Engineer: What surface does this nanobody cover on its target, a thioredoxin-like fold domain-containing protein from a Thorarchaeota archaeon?

Analyst: A patch of helices and loops, with exposed hydrophobic side chains among charged and polar ones. The structures and binding effects are all computed, and only experiments could confirm them.

Engineer: Here is the target: MPGDNAFIPYHSTTSLPLPSGKVRRIHTPGGLALKPTLYLFTQDGCANCPAAKAVVNEAFEGSDVQVRTMDLREMDSDLEYILLEHQIFVASTPAIIVENNGSMKLLYSGKIPDVETIRREVREFR

And the starting nanobody, numbered sequentially along the chain: QVQLVESGGGSVQAGGSLRLSCAASGRTSSIKAIAWFRQAPGKERENVAVILLSDDNAYYAESVKGRFTISRDNAKNTVYLQMNSLKPEDTAVYYCAAKTSGRGIVFSYSYYDYWGQGTQVTVSS

Folding the sequences together gives this model.
């Protein structure tokens, strides 16, 4: 019998080891389609953060975009590592970051988009 | 237990350069990261650049990438911010800050335990 080195995975997933010891799954191109995640980072004393929350809620309420609003102090070391690996630095708030299929992009820092603009930007992000 | 002293601020014309220094003293072995923050009148404080002391990896706000460089001199416990191609929008008080906890996020100013008194940078048209 030939050796059993013919195992070929039928579905490819790239895994990113994280500081906590957990593993983040990163789907490669050609995998299952994923729905985007939108991060809205806030902090105490952020004058524009209430308006940013309102825009993001209006834009994506009831949609398939997963919105995660969090204070910078709620960011754990795993998420920080992921952002820094993508060269994303949160310098000011509100900060709006989109993630889909292992890709991430900082859309806004210290600024608030209008609803239709951010809908289009997230729709176009793959 | 950690003291930070900024220097190198001043006035320059747009397009000019300045180099800020942050001298650390006291229990400097406890420092995990040093950052520069800035605050213009009527604006919120923003994080400009961070250097991680474990590996000297540096990170920059988008508004300063390609123009500013953070670096350090290990022998002198000093961190520098080289600011090139300065714009009027860079006018602010610049603060260095030190994070001594291994916990928390380098982005948030609330995790920085020690702060300098600030140095004024003014960029005129």
């Amino acid at each position: 019998m030939p050796g059993d080195n013919a195992f070929i995975p039928y579905h490819s997933t790239t895994s990113l080891p994280l500081p906590s010891g957990k593993v983040r799954r990163i789907h490669t191109p050609g995998g299952l389609a994923l729905k985007p995640t939108l991060y809205l980072f806030t902090q105490d004393g952020c004058a524009n953060c209430p308006a940013a929350k309102a825009v993001v809620n209006e834009a994506f309420e009831g949609s398939d975009v997963q919105v995660r609003t969090m204070d910078l102090r709620e960011m754990d070391s795993d998420l920080e590592y992921i952002l820094l690996e993508h060269q994303i630095f949160v310098a000011s708030t509100p900060a709006i970051i989109v993630e889909n299929n292992g890709s991430m992009k900082l859309l806004y820092s210290g600024k608030i988009p209008d609803v239709e603009t951010i809908r289009r930007e997230v729709r176009e992000f793959r | 237990q950690v003291q930070l002293v900024e220097s190198g601020g001043g006035s320059v014309q747009a397009g000019g350069s300045l180099r800020l220094s942050c001298a650390a003293s006291g229990r400097t072995s406890s420092i995990k990261a040093i950052a520069w923050f800035r605050q213009a009148p009527g604006k919120e404080r923003e994080n400009v650049a961070v250097i991680l002391l474990s590996d000297d990896n540096a990170y920059y706000a988008e508004s300063v990438k390609g123009r500013f460089t953070i670096s350090r001199d290990n022998a002198k416990n000093t961190v520098y911010l080289q600011m090139n191609s300065l714009k009027p929008e860079d006018t602010a008080v610049y603060y260095c800050a030190a994070k001594t906890s291994g916990r928390g996020i380098v982005f948030s100013y609330s995790y920085y335990d020690y702060w300098g008194q600030g140095t004024q940078v003014t960029v005129s048209s």

The first variant combines Y59Q and S108E. Tyr59 in CDR2 rests on the target's Leu84 and Phe89, and Ser108 in CDR3 on its Leu72. Do these mutations hurt binding?

Analyst: Yes, predicted binding suffers badly, and no reliable pose emerges. Losing an aromatic ring or placing a charge beside leucine could each be responsible.

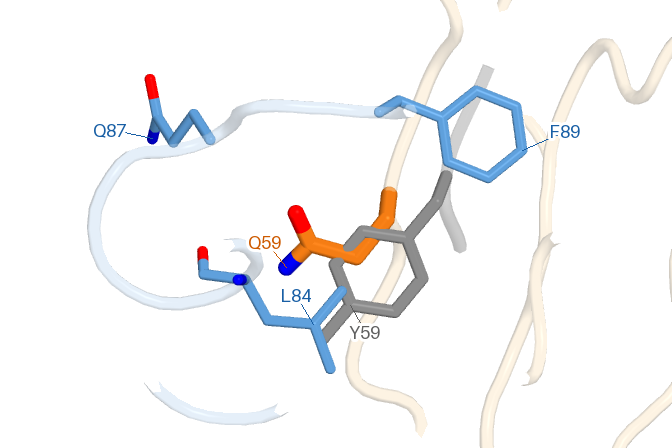
Y59Q beside target Leu84, Gln87 and Phe89, with the old side chain gray, the new one orange and target residues blue. Dashes in these pictures mark polar contacts in a single prediction; the text follows the consensus of the predictions, so the two can differ.

Engineer: Tyr109 in CDR3 only grazes the target's Gln43 and Asp44. With Y109H, would the binder lose grip?

Analyst: Yes, its predicted grip loosens sharply, leaving no trustworthy pose. Such light contacts don't explain the loss.

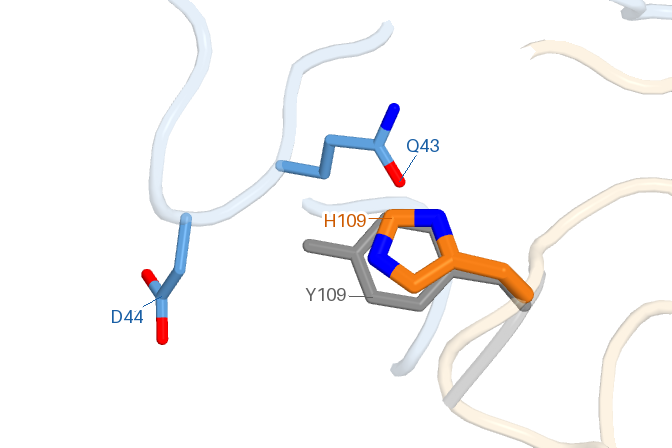
Y109H, laid onto the earlier pose, near target Gln43 and Asp44.

Engineer: In CDR3, Phe107 nestles among the target's Met75, Leu83, Leu84, Phe89 and Val90, while Tyr111 lies against its Arg73 and hydrogen-bonds to that backbone. Do you estimate that F107L with Y111F strengthens, weakens or preserves binding?

Analyst: Weakens it greatly, by this estimate, and the pose is uncertain. Leucine may fill the pocket poorly, and phenylalanine lacks tyrosine's hydroxyl.

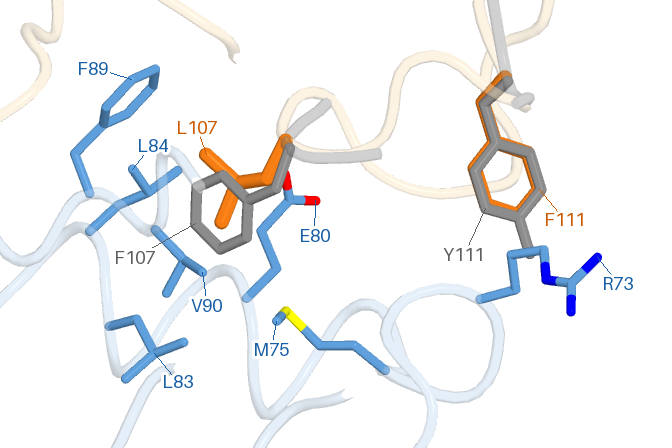
F107L and Y111F with target Arg73, Met75, Leu84 and Phe89.

Engineer: Gly104 in CDR3 brushes the target's Glu80, and Val106 bonds to that glutamate through its backbone. How would G104R with V106I change engagement?

Analyst: Predicted engagement strengthens, making this the best design so far. Ile106 keeps the bond, and Arg104 skims the target's Pro19, Ser77, Glu80 and Tyr81. The binder's Glu46 now meets target Ala91, and its Tyr109 settles against Gln43 and bonds to Asp44's backbone. The loop may sit better, though neither mutation can be credited alone.

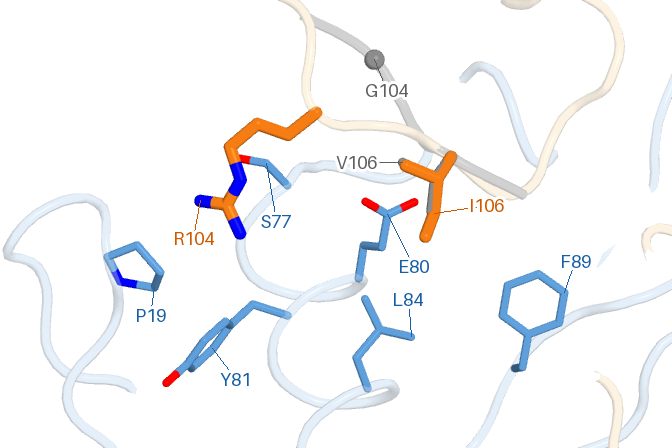
G104R and V106I near target Pro19, Glu80, Tyr81 and Leu84.

Engineer: On that design, Phe107 occupies its pocket and Ser110 touches the target's Arg73. Does F107Y with S110Y hurt binding?

Analyst: Yes, severely, in the prediction. Both tyrosines keep most of the old contacts, but the binder's new Glu46 contact and Tyr109 hydrogen bond disappear. Added bulk may shift the fit.

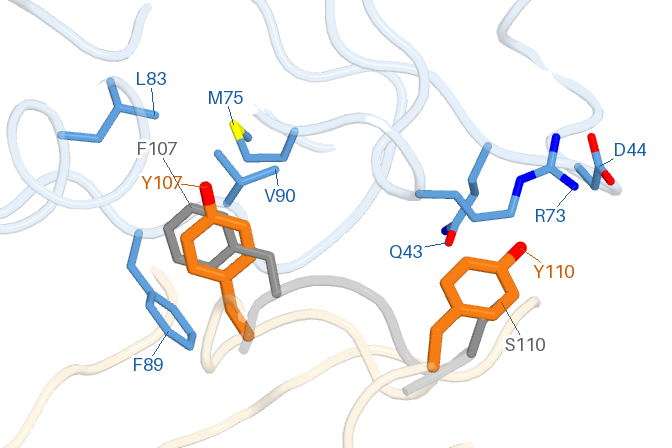
F107Y and S110Y with target Arg73, Met75, Phe89 and Val90.

Engineer: Would F107V with Y111W, changing the pocket residue and the partner of target Arg73, cost grip?

Analyst: Yes, the modelled grip loosens. Val107 no longer reaches the target's Met75, Glu80 or Leu84, and Trp111 hardly meets Arg73. Valine is probably too short, and tryptophan may fit awkwardly.

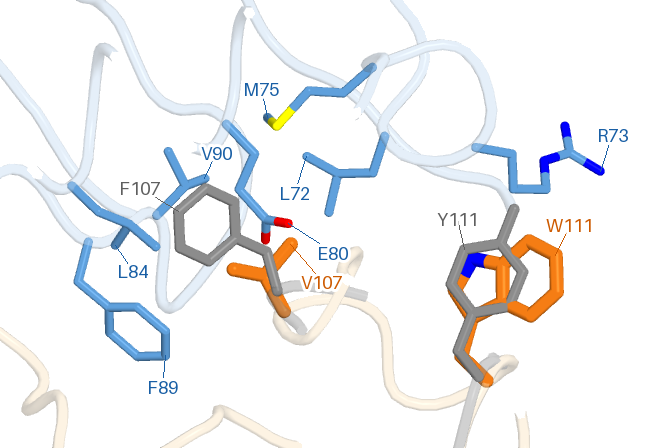
F107V and Y111W with target Leu72, Arg73, Phe89 and Val90.

Engineer: Arg104 skims the surface and Ser108 touches target Leu72. What is your estimate for R104G with S108L?

Analyst: Binding is preserved, by this estimate, so the best design so far stands. Gly104 makes no lasting contact, Leu108 adds target Arg73, and the binder's Tyr109 loses its contacts. Gains and losses may cancel.

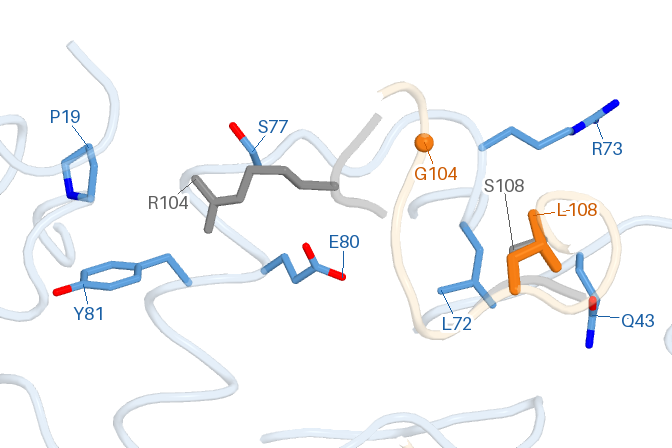
R104G and S108L near target Leu72, Arg73, Glu80 and Tyr81.

Engineer: How would R104Y with Y109F change engagement, given Arg104's light touch and Tyr109's hold on target Gln43 and Asp44?

Analyst: Predicted engagement is about unchanged, and neither is kept. Tyr104 lies against the target's Pro19, Ser77 and Tyr81. Phe109 keeps Gln43 but loses the hydrogen bond, which may be dispensable or offset by the new packing.

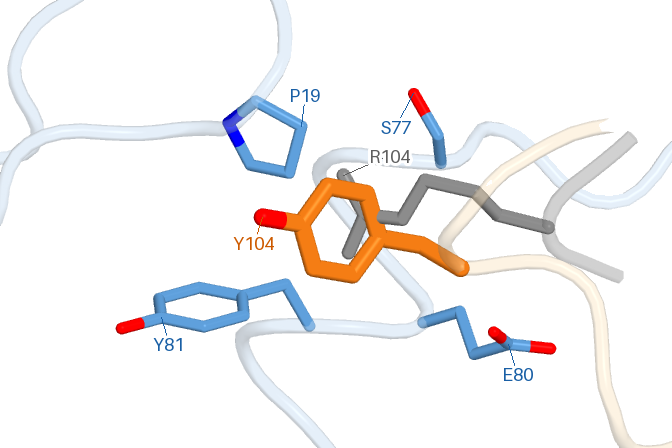
R104Y beside target Pro19, Ser77, Glu80 and Tyr81.

Engineer: Ile105 in CDR3 leans on the target's Asp76, Ser77 and Glu80. Does I105N hurt binding?

Analyst: No, it is predicted to help, and this becomes the best design so far. Asn105 hydrogen-bonds to the backbone of target Leu72, and the binder's Ile106 gains contact with Leu84. An amide likely suits these polar surroundings better than a hydrocarbon.

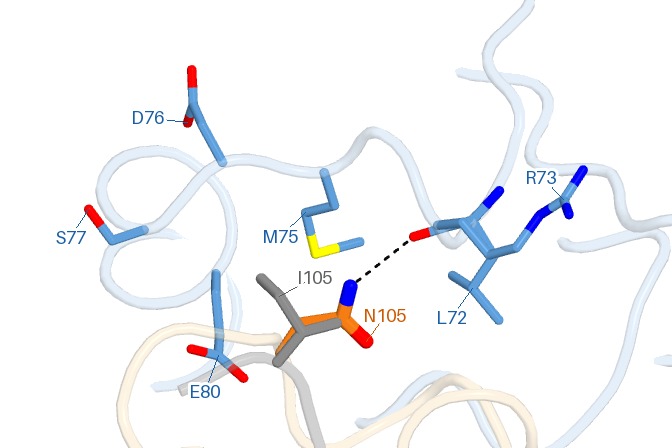
I105N among target Leu72, Asp76, Ser77 and Glu80.

Engineer: So Asn105 holds target Leu72, and Ile106 holds Glu80 and Leu84. Would N105M with I106N loosen the grip?

Analyst: Yes, the expected grip is much looser. Met105 contacts the target's Glu80 but drops the Leu72 bond, while Asn106 loses Leu84 and scarcely reaches Glu80. Swapping the polar and hydrophobic roles seems to mismatch the surface.

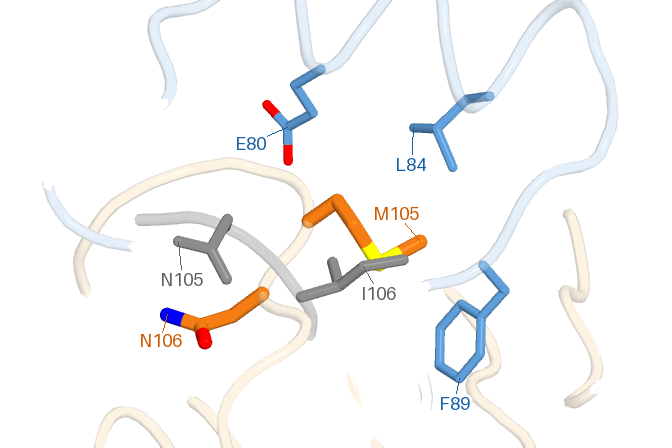
N105M and I106N near target Glu80, Leu84 and Phe89, with the old binder laid onto the new pose.

Engineer: Val50 in CDR2 touches target Phe89, and Ser108 still meets Leu72. What is your estimate for V50A with S108L?

Analyst: Binding strengthens, by this estimate, and both enter the best design so far. Ala50 retains Phe89, and Leu108 spans the target's Gln43, Leu72 and Arg73, although the binder's Tyr111 loses its hydrogen bond. Broader packing may help, but S108L brought no net gain alongside R104G, so V50A may matter too.

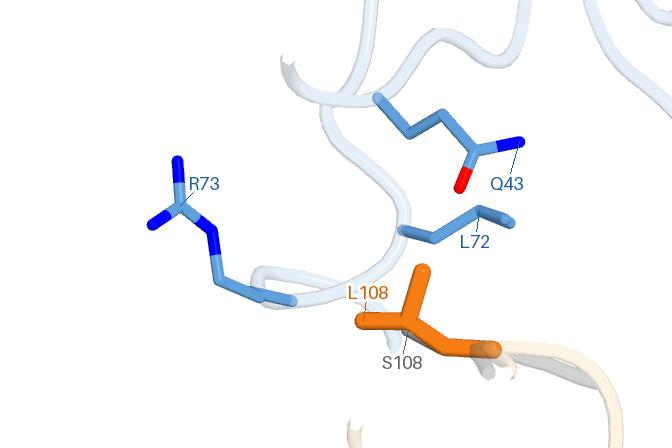
S108L against target Gln43, Leu72 and Arg73.

Engineer: Asn105 now touches target Glu80 besides bonding to Leu72, and Tyr111 still lies on Arg73. How would N105S with Y111I change engagement?

Analyst: Predicted engagement weakens greatly. Ser105 bonds to Glu80 instead of Leu72, and Ile111 has no stable contact. Either the shorter reach or the missing ring could be the cause.

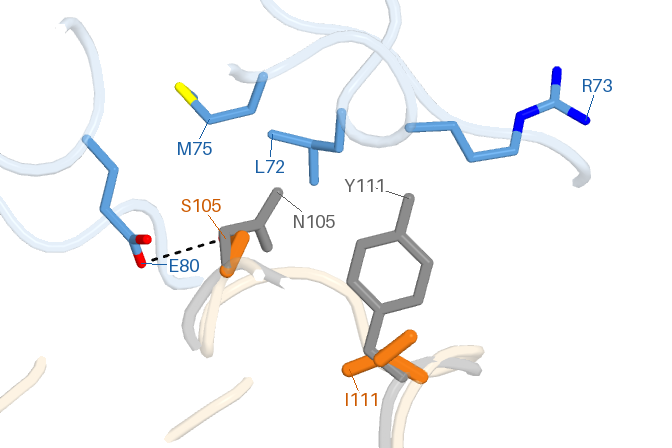
N105S and Y111I near target Leu72, Arg73 and Glu80.

Engineer: Phe107 contacts the target's Met75, Glu80, Leu84, Phe89 and Val90. Does F107Y alone hurt binding?

Analyst: Yes, predicted binding falls steeply. Tyr107 gains a hydrogen bond to the backbone of target Ile88 but loses Glu80. The hydroxyl perhaps makes the side chain too long for this pocket.

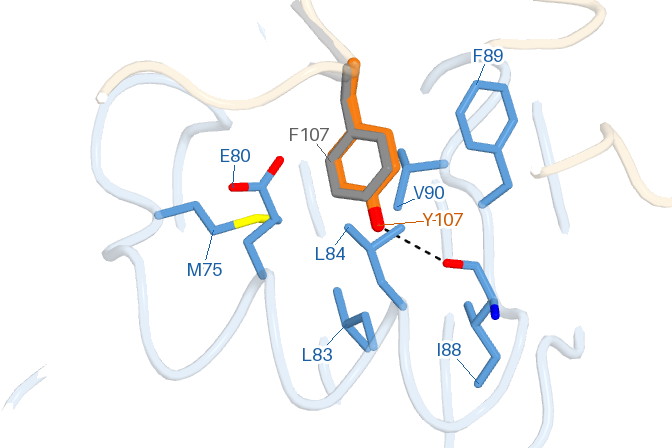
F107Y among target Met75, Leu84, Ile88, Phe89 and Val90.

Engineer: With Phe107 in that pocket and Leu108 across target Gln43, Leu72 and Arg73, would F107H with L108S lose grip?

Analyst: No, the computed grip stays about the same, and the best design so far remains. His107 keeps the pocket contacts and hydrogen-bonds to the target's Glu80 and Val90 backbone, while Ser108 gives up Gln43. A compact polar ring apparently fits when it finds partners.

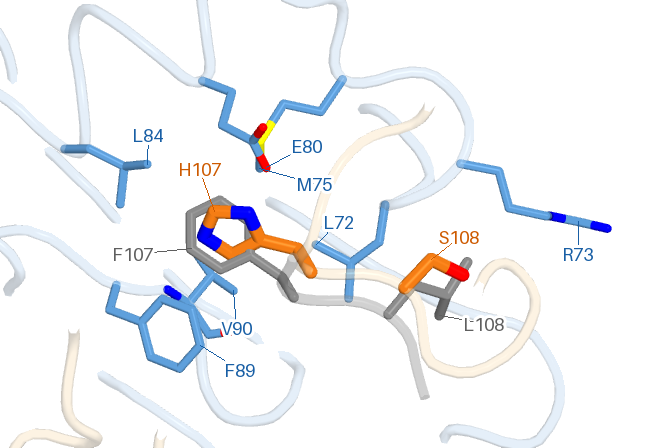
F107H and L108S with target Leu72, Arg73, Glu80, Phe89 and Val90.

Engineer: What is your estimate for F107Y with Y111R, again replacing the pocket ring and the ring on target Arg73?

Analyst: Much weaker binding, by this estimate. Tyr107 keeps the pocket contacts, Arg111 only grazes Arg73, and the binder's Asn105 loses its bond. Like charges may repel, but F107Y alone was already very costly.

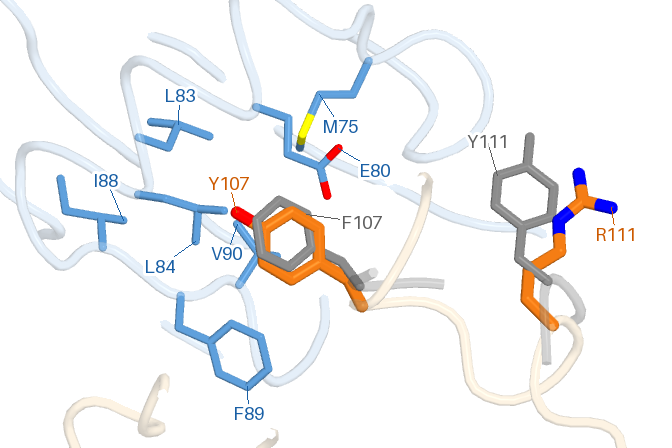
F107Y and Y111R, with target Met75, Glu80, Leu84 and Phe89.

Engineer: Which design is best overall?

Analyst: The one carrying V50A, G104R, I105N, V106I and S108L. It has a confidently modelled interface and is predicted to bind far better than the start: QVQLVESGGGSVQAGGSLRLSCAASGRTSSIKAIAWFRQAPGKERENVAAILLSDDNAYYAESVKGRFTISRDNAKNTVYLQMNSLKPEDTAVYYCAAKTSGRRNIFLYSYYDYWGQGTQVTVSS

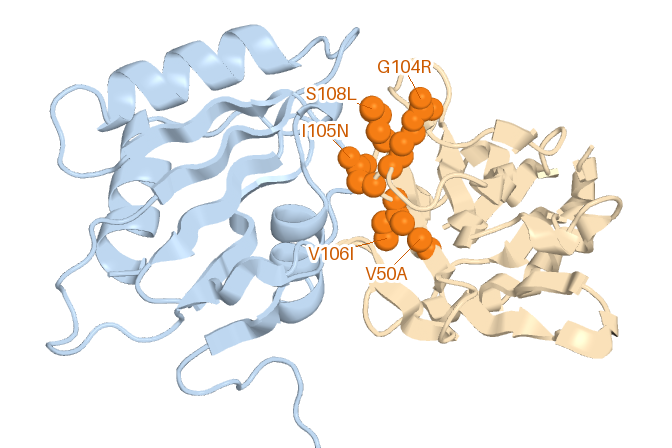
The final complex, with the target pale blue, the binder pale orange and the changed side chains as orange spheres.

Engineer: What does this target want from a binder?

Analyst: The predictions favor a compact ring at binder position 107, phenylalanine or possibly histidine, amid the target's Met75, Leu84, Phe89 and Val90. They favor asparagine at 105 for the target's Leu72 backbone, a branched hydrophobic residue at 106 by Leu84, and tyrosine at 111 on Arg73. Leucine or serine serves at 108, and 104 looks tolerant.

The binder's Tyr59 and Ala50 cover target Phe89, while framework Glu44, Asn47 and Lys65, never varied, bond to the target's backbone. The clearest things to avoid are tyrosine at 107 and histidine at 109. Aliphatic residues at 107, glutamine at 59, glutamate at 108, asparagine at 106 and replacements for Tyr111 also look unfavorable, though each appears only in paired mutations.